# Following a minibinder through its swaps against a bacterial nucleotidyltransferase domain

The target was a bacterial nucleotidyltransferase domain-containing protein, and the starting design was a 66-residue helical minibinder.

Target sequence: MAKKKIKTIIEYLKNLLEKRGFEIDKIILFGSYVRGNYREDSDVDIVVISKDFSGKDIFERAKMLGDIEWLLMEKFLIPLDIITMSPEDFKKGISPISQYAKEGEVIYG

Starting binder: ERSFEGVAGHLLKQAARYLEEQGADREKRERIIEKLKDILEPAKDDEDFERKIERAAEPFKAFLRQ

Structure prediction before any mutation:
């Protein structure tokens, strides 16, 4: 089942991030995989919520995340789109992305 | 096992998404993204990559201040 494979990928992602020193608040799945209208080549849209992203711009966050998206795509052969978010931005819910995240499925956290 | 291409690709996607969320005009978004892509050309080593990231941040932030 596609959902089971996605949960496996997210568990692997969580462990990878924790090994790199992240404290993970939530990992949320959203987009086509939540709606059930995905295709075999659809991106897996994931939001990682961590206090470690608080006060960091997208350039700092890219350096912190590194090449995790690339590594996961190579291992699982599924394209991932990882979005980083602070707990504060998630709670406020002002941006469209934070609104999508609030409508998503919480896989961890 | 760092992939500089992977990090740059992620950054360009996030920059484009952020600009779209800010309501930036498509033509303006494409121009700044192309500039970032040119700055983020393949790095030679870790120090070069760090400099490219720092160089990319300023024009992006300047664009947002307009």
């Amino acid at each position: 089942m596609a959902k089971k494979k996605i949960k496996t990928i997210i568990e692997y992602l969580k462990n990878l991030l924790e090994k790199r020193g992240f404290e993970i608040d939530k990992i949320i799945l959203f987009g086509s995989y939540v709606r059930g209208n995905y295709r075999e080549d659809s991106d897996v849209d994931i939001v990682v919520i961590s206090k470690d992203f608080s006060g960091k711009d997208i350039f700092e966050r890219a350096k912190m995340l590194g090449d995790i998206e690339w590594l996961l795509m190579e291992k699982f052969l599924i394209p991932l789109d990882i979005i980083t978010m602070s707990p504060e931005d998630f709670k406020k819910g002002i941006s469209p992305i934070s609104q999508y995240a609030k409508e998503g499925e919480v896989i961890y956290g | 096992e760092r992939s500089f291409e992977g990090v740059a690709g992620h950054l360009l996607k996030q920059a484009a998404r952020y600009l779209e969320e800010q309501g930036a005009d498509r033509e303006k978004r494409e121009r700044i993204i192309e500039k970032l892509k040119d700055i983020l050309e393949p790095a030679k080593d870790d120090e070069d990559f760090e400099r490219k990231i720092e160089r990319a941040a300023e024009p992006f932030k300047a664009f947002l201040r307009q």

Every complex described here was modelled, and every binding outcome was predicted from those models rather than measured.

The binder met the target mainly through helices 1 and 3. Its L11, I53, A56, A57 and F60 gathered around target F59, with L11 and F60 also reaching target I58. Helix 1 ran past target A62 and E69, crossed a strand at target D81 and I83, and ended near target P96. Each variant was compared with the baseline, meaning the best design up to that point.

## 1. K61Y

Binder K61, in helix 3, formed a salt bridge with target D57. K61Y on the binder: predicted binding went up against the starting design, making this the baseline.

The tyrosine hydrogen-bonded to D57 and lay against both it and target F59. Its ring probably added nonpolar contact while its hydroxyl kept a polar partner for the aspartate. Elsewhere, binder Q14 gained contact with target I58, while binder E21 lost target I97 and binder E50 lost its salt bridge to target K63.

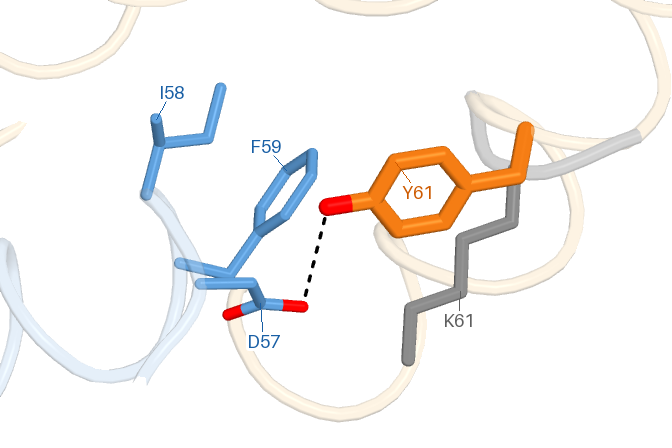
K61Y beside target D57, I58 and F59, with the old side chain gray, the new one orange and target residues blue. Each close-up shows one of several predicted models, with close polar atoms joined by dashes; a bond that most other predictions lack is treated as absent in the text.

## 2. S3N/Y18E/P42G/R65A

Binder S3, in the opening loop, touched target D67, and Y18 in helix 1 grazed target I58. Loop residue P42 and helix 3 residue R65 had no lasting target contact. In silico, this variant's affinity improved, and all four swaps entered the baseline.

N3 made a backbone hydrogen bond to D67 and also touched target W70. E18 still only grazed I58, and G42 and A65 stayed off the interface. A better-seated loop may have helped, but no swap could be credited individually.

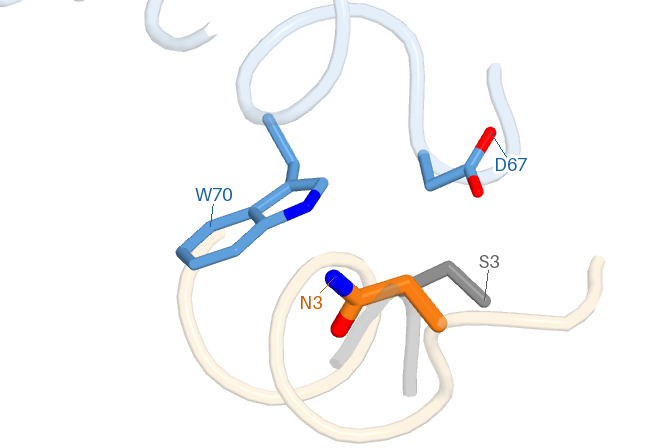
S3N with target D67 and W70.

## 3. E21K

Binder E21, late in helix 1, rested against target P96. Here is what E21K did in the model: it lowered affinity, so the baseline stood.

The lysine found no stable partner. Losing the proline contact may explain the drop, and the charge reversal could also have disturbed the binder's own helix.

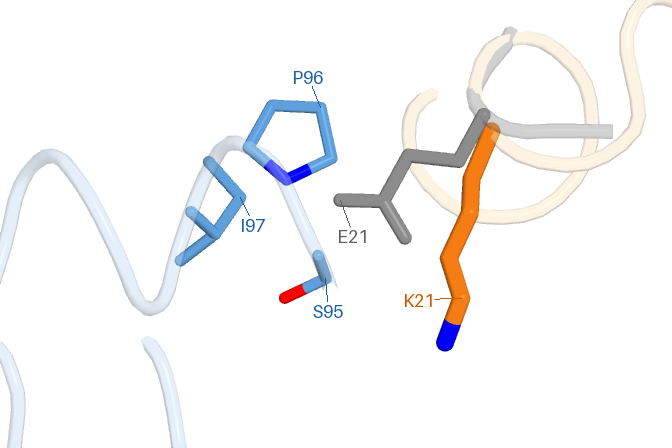
E21K near target S95, P96 and I97.

## 4. R2K/E21A/I53L/A57F

Binder R2 brushed target D67, and E21 touched target P96. In helix 3, I53 met target F59 and K63, and A57 met F59. These swaps on the binder: predicted binding fell far below the baseline.

The model could not place the binder reliably, so no new contacts could be read. A phenylalanine at 57 may have crowded F59, but the other swaps could also have contributed.

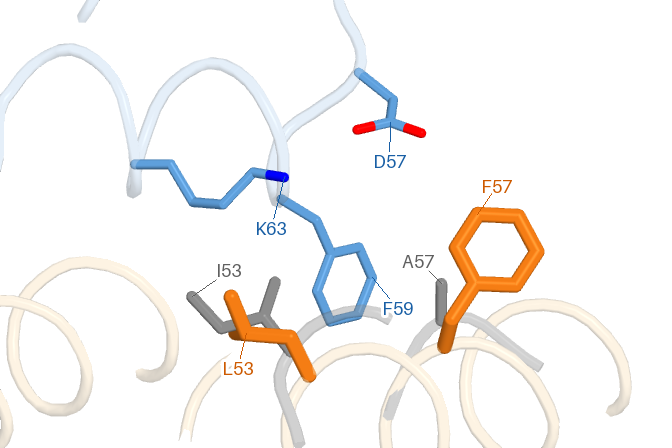
I53L and A57F with target D57, F59 and K63.

## 5. A57G

Binder A57 held its methyl group against target F59. In silico, the A57G variant's affinity declined sharply from the baseline.

Glycine hardly reached F59. The swap removed nonpolar contact and introduced a flexible residue that tends to destabilize helices, and either effect could account for the loss.

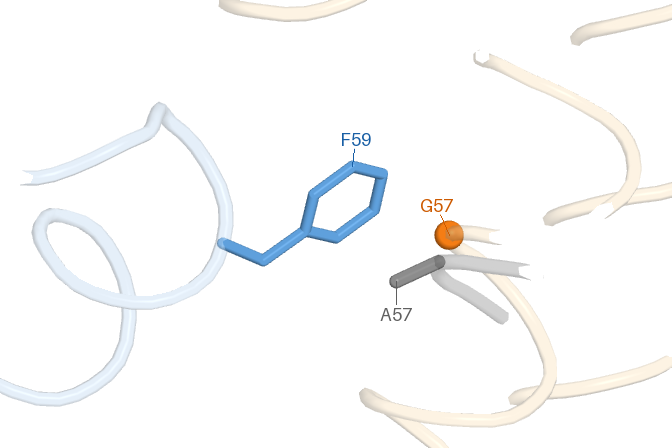
A57G beside target F59.

## 6. A15G/R17E/A57L/F60V

In helix 1, binder A15 skimmed target I58, while R17 formed a salt bridge with target D81 and leaned on target I83. In helix 3, A57 touched target F59, and F60 touched both I58 and F59. The modelled effect of these swaps was a steep loss of affinity, and they were dropped.

No dependable arrangement of the complex emerged. Glutamate at 17 could repel D81, valine at 60 would cover less nonpolar surface, and glycine could loosen helix 1. The variant did not separate these possibilities.

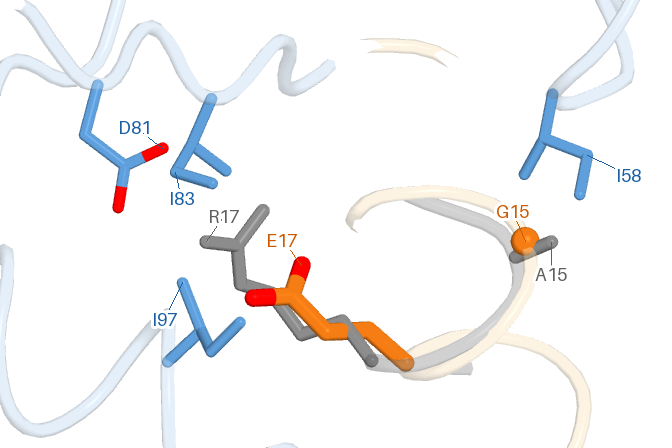
R17E and A15G with target I58, D81, I83 and I97.

## 7. R17L/E21F

Binder R17 paired with target D81 and touched target I83, while E21 lay against target P96. R17L/E21F on the binder: predicted binding was far down against the baseline.

L17 contacted target I83 and I97, and F21 contacted target S95 and P96. Binder H10 gained a hydrogen bond to the backbone of target I82, but the salt bridge from 17 was gone and binder N3 let go of target D67. The added nonpolar contact apparently did not repay those losses, though the two swaps' shares remained unknown.

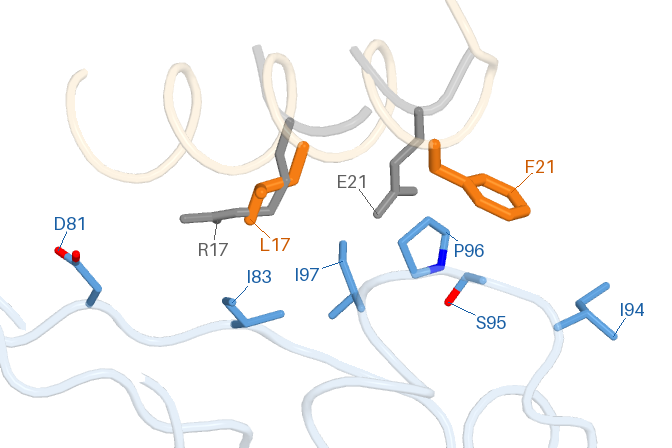
R17L and E21F with target D81, I83 and I94 through I97.

## 8. E50I

Binder E50, in helix 3, lay against target K63. In silico, the E50I variant's affinity fell well below the baseline.

Isoleucine still touched K63. Farther away, binder N3 lost its hydrogen bond to target D67, and binder H10 left target A62 while bonding to the backbone of target I82. A negative charge near the lysine may have mattered even without a salt bridge, but the contacts did not clearly explain so large a drop.

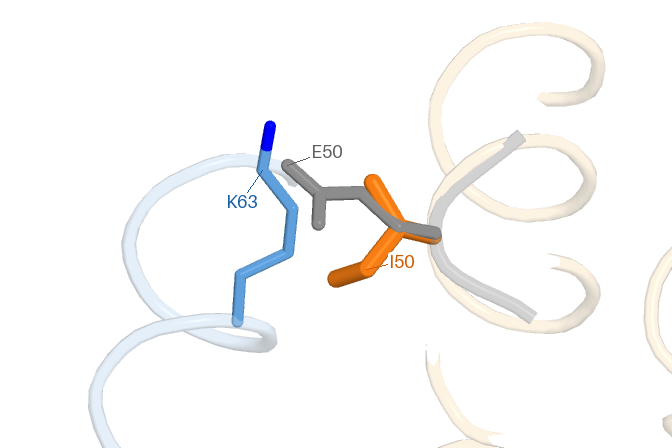
E50I beside target K63.

## 9. R17N

Binder R17 reached across to target D81 and I83. Here is what R17N did to the predicted affinity: it lowered it, leaving the baseline in place.

The shorter, neutral asparagine lost the salt bridge and only brushed I83. This lone swap suggested that arginine's charge and reach were useful, consistent with the losses in variants carrying glutamate or leucine here.

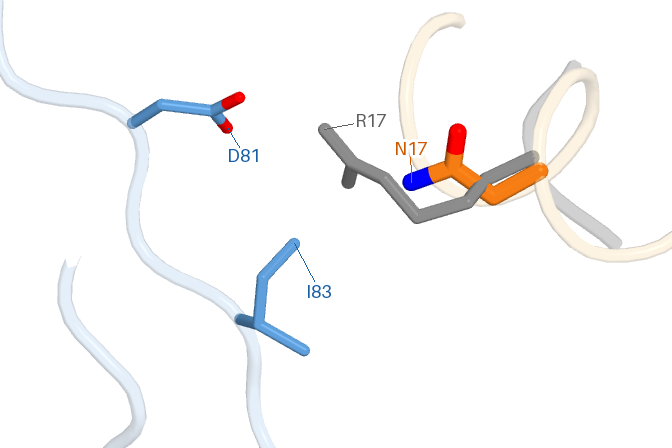
R17N with target D81 and I83.

## 10. H10R/E21Q

Binder H10, in helix 1, touched target A62, L65 and E69 and hydrogen-bonded to E69. Binder E21 touched target P96. H10R/E21Q on the binder: computed binding was down against the baseline.

R10 hydrogen-bonded to the backbone of target A62 and G66, kept L65 and formed a salt bridge with E69, while Q21 retained P96. However, binder K13 lost its own bridge to E69. The arginine may simply have displaced an existing partner, although the lost charge at 21 could also have mattered.

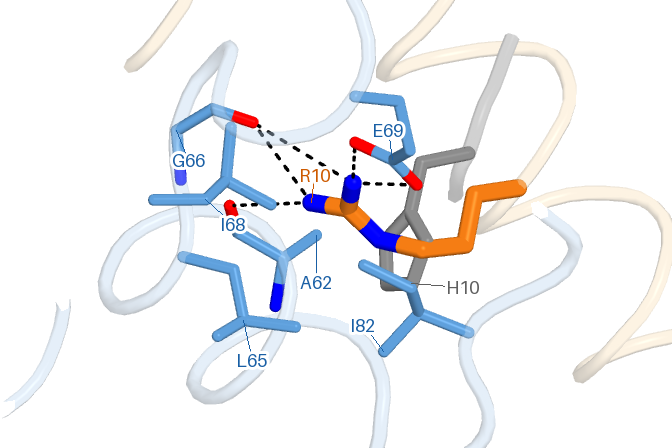
H10R among target A62, L65, G66, I68, E69 and I82.

## 11. K13R/Y61Q

Binder K13, in helix 1, formed salt bridges with target E69 and D81. Binder Y61 bonded to target D57 and lay against it and target F59. In silico, this variant's affinity declined relative to the baseline.

R13 kept the salt bridges. Q61 kept the hydrogen bond but lost the ring's packing, and binder N3 lost its bond to target D67. The missing ring was a plausible cause, given variant 1, but K13R could not be ruled out.

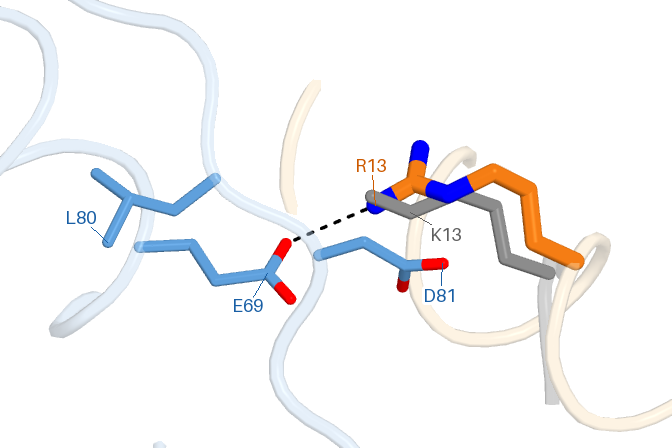
K13R with target E69, L80 and D81.

## 12. L11Y

Binder L11, in helix 1, nestled among target I58, F59 and A62. The predicted effect of L11Y was to lower affinity drastically, so leucine stayed.

The binder's position became too uncertain to assign contacts. Tyrosine was probably too bulky for this nonpolar space, and its hydroxyl may have lacked a partner.

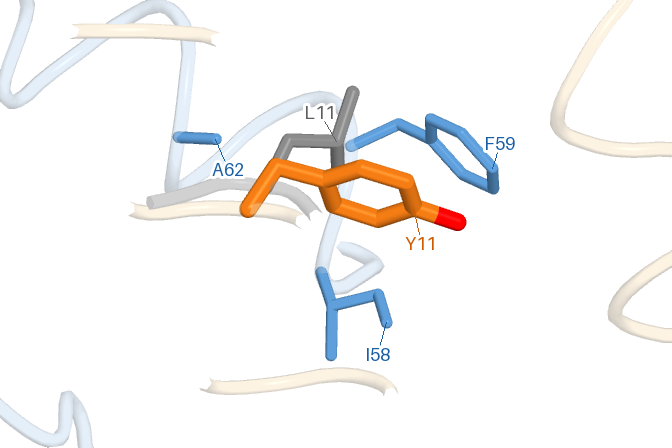
L11Y with target I58, F59 and A62.

## 13. E1K

Binder E1, at the tip of the opening loop, had only glancing contact with target D67. E1K on the binder: predicted binding was about flat, and the baseline was kept.

K1 was just as peripheral, and binder N3 lost some contact with D67. A flexible, solvent-exposed terminus probably gains little from an opposite charge nearby.

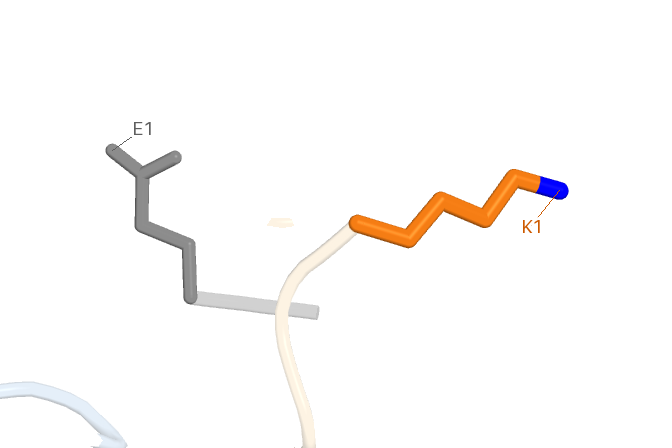
E1K, with the old binder laid onto the new pose and no target residue close enough to draw.

## 14. L11I/E18L

Binder L11 contacted target I58, F59 and A62, while E18 skimmed I58. In silico, this variant's affinity was on par with the baseline, and it was not carried forward.

I11 kept F59 and A62 but lost I58, which L18 now contacted. Binder N3 also lost target D67. The changes around I58 may have offset each other, or each may have mattered little.

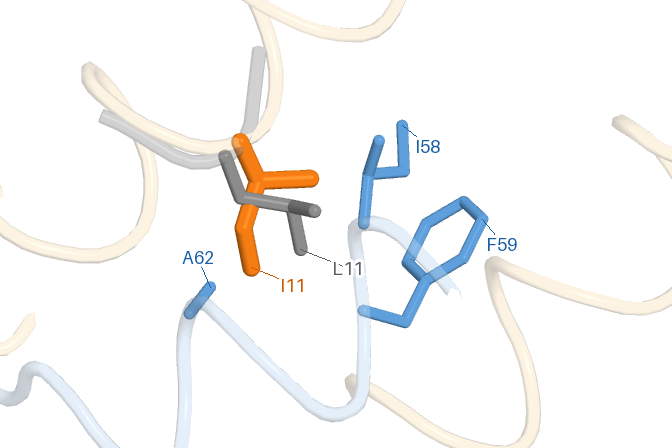
L11I with target I58, F59 and A62.

## 15. A57I

Binder A57 sat against target F59. Here is what A57I did in the model: it left affinity about unchanged, so alanine remained.

Isoleucine also met F59, while binder V7 lost target A62 and binder E50 lost target K63. Together with A57G, this suggested that the position needed a nonpolar side chain but gained nothing overall from extra bulk.

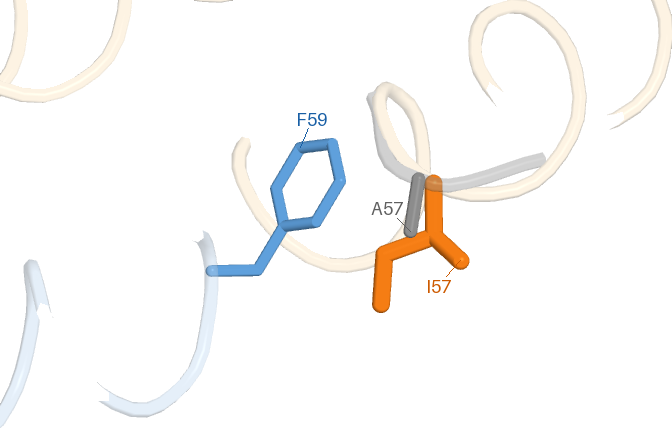
A57I beside target F59.

## 16. H10W/E54D

Binder H10 touched target A62 and L65 and hydrogen-bonded to target E69. Binder E54, in helix 3, grazed target K63. H10W/E54D on the binder: predicted binding rose greatly, and this became the baseline.

W10 spread across target R61, A62, L65 and E69, and hydrogen-bonded to the backbone of target I82 instead of to E69. D54 formed a salt bridge with K63, and binder E18 settled against target I58. Histidine had made the I82 bond in variants 7 and 8, so that bond alone seemed insufficient. The broader ring and the new salt bridge were both plausible contributors, but neither swap was tested alone.

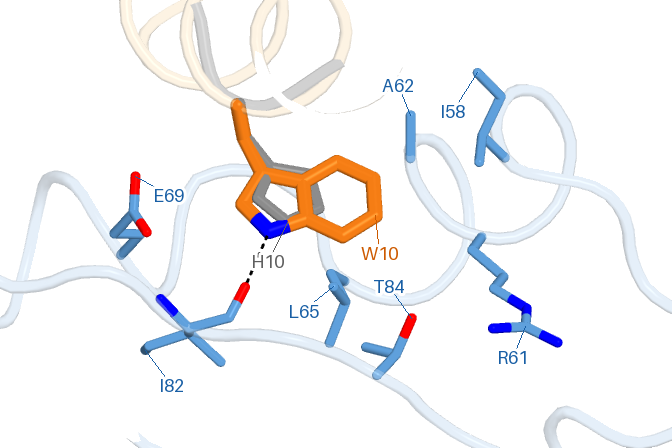
H10W among target I58, R61, A62, L65, E69, I82 and T84.

## 17. E18D

Binder E18 now rested against target I58. In silico, the E18D variant's affinity roughly matched the baseline, which was retained.

The shorter aspartate hardly reached I58, suggesting that this contact contributed little.

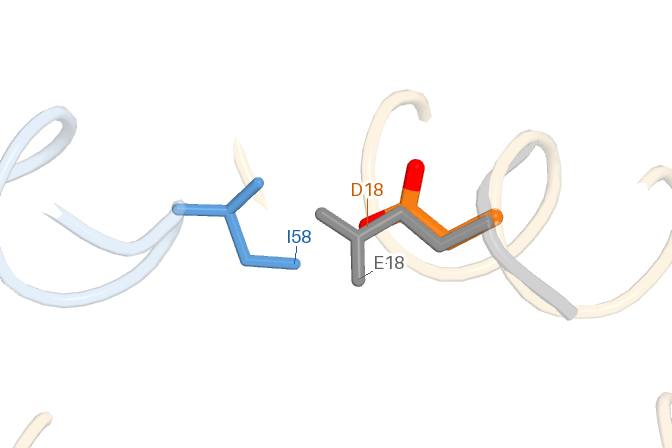
E18D beside target I58.

## The best design

Variant 16 was the best overall, carrying S3N/H10W/Y18E/P42G/E54D/K61Y/R65A. Its interface was modelled with confidence, and its predicted binding was far better than the starting design's.

Final binder: ERNFEGVAGWLLKQAARELEEQGADREKRERIIEKLKDILEGAKDDEDFERKIDRAAEPFYAFLAQ

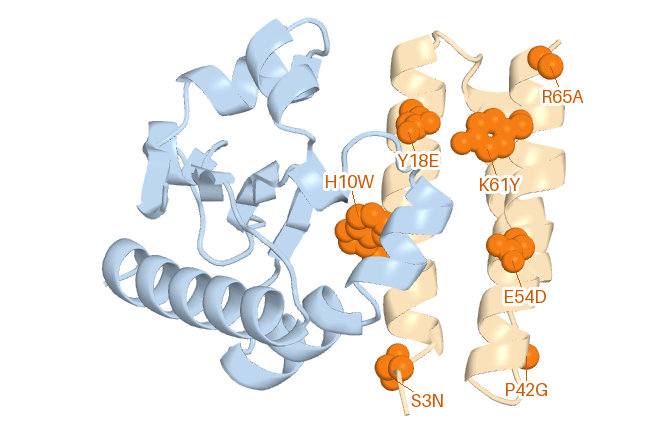
The final complex, with the target pale blue, the binder pale orange and side chains that differ from the start as orange spheres.

## What this target wants

The predictions favored a close nonpolar fit around target I58, F59 and A62, supplied by binder L11, I53, A56, A57 and F60. Position 11 suited a medium aliphatic side chain, and alanine was enough at 57. Aromatic residues able to hydrogen-bond flanked this patch: Y61 beside target D57 and F59, and W10 across target A62 and L65, though W10 arrived together with D54.

Around the edges, the models favored complementary charges: binder K13 and R17 facing target E69 and D81, and binder E50 and D54 near target K63. Binder E21 was preferred beside target P96, while positions 1 and 18 appeared tolerant.

The predictions argued against tyrosine at binder position 11, glycine at 57, lysine at 21, isoleucine at 50, and giving up the long, positive side chain at 17.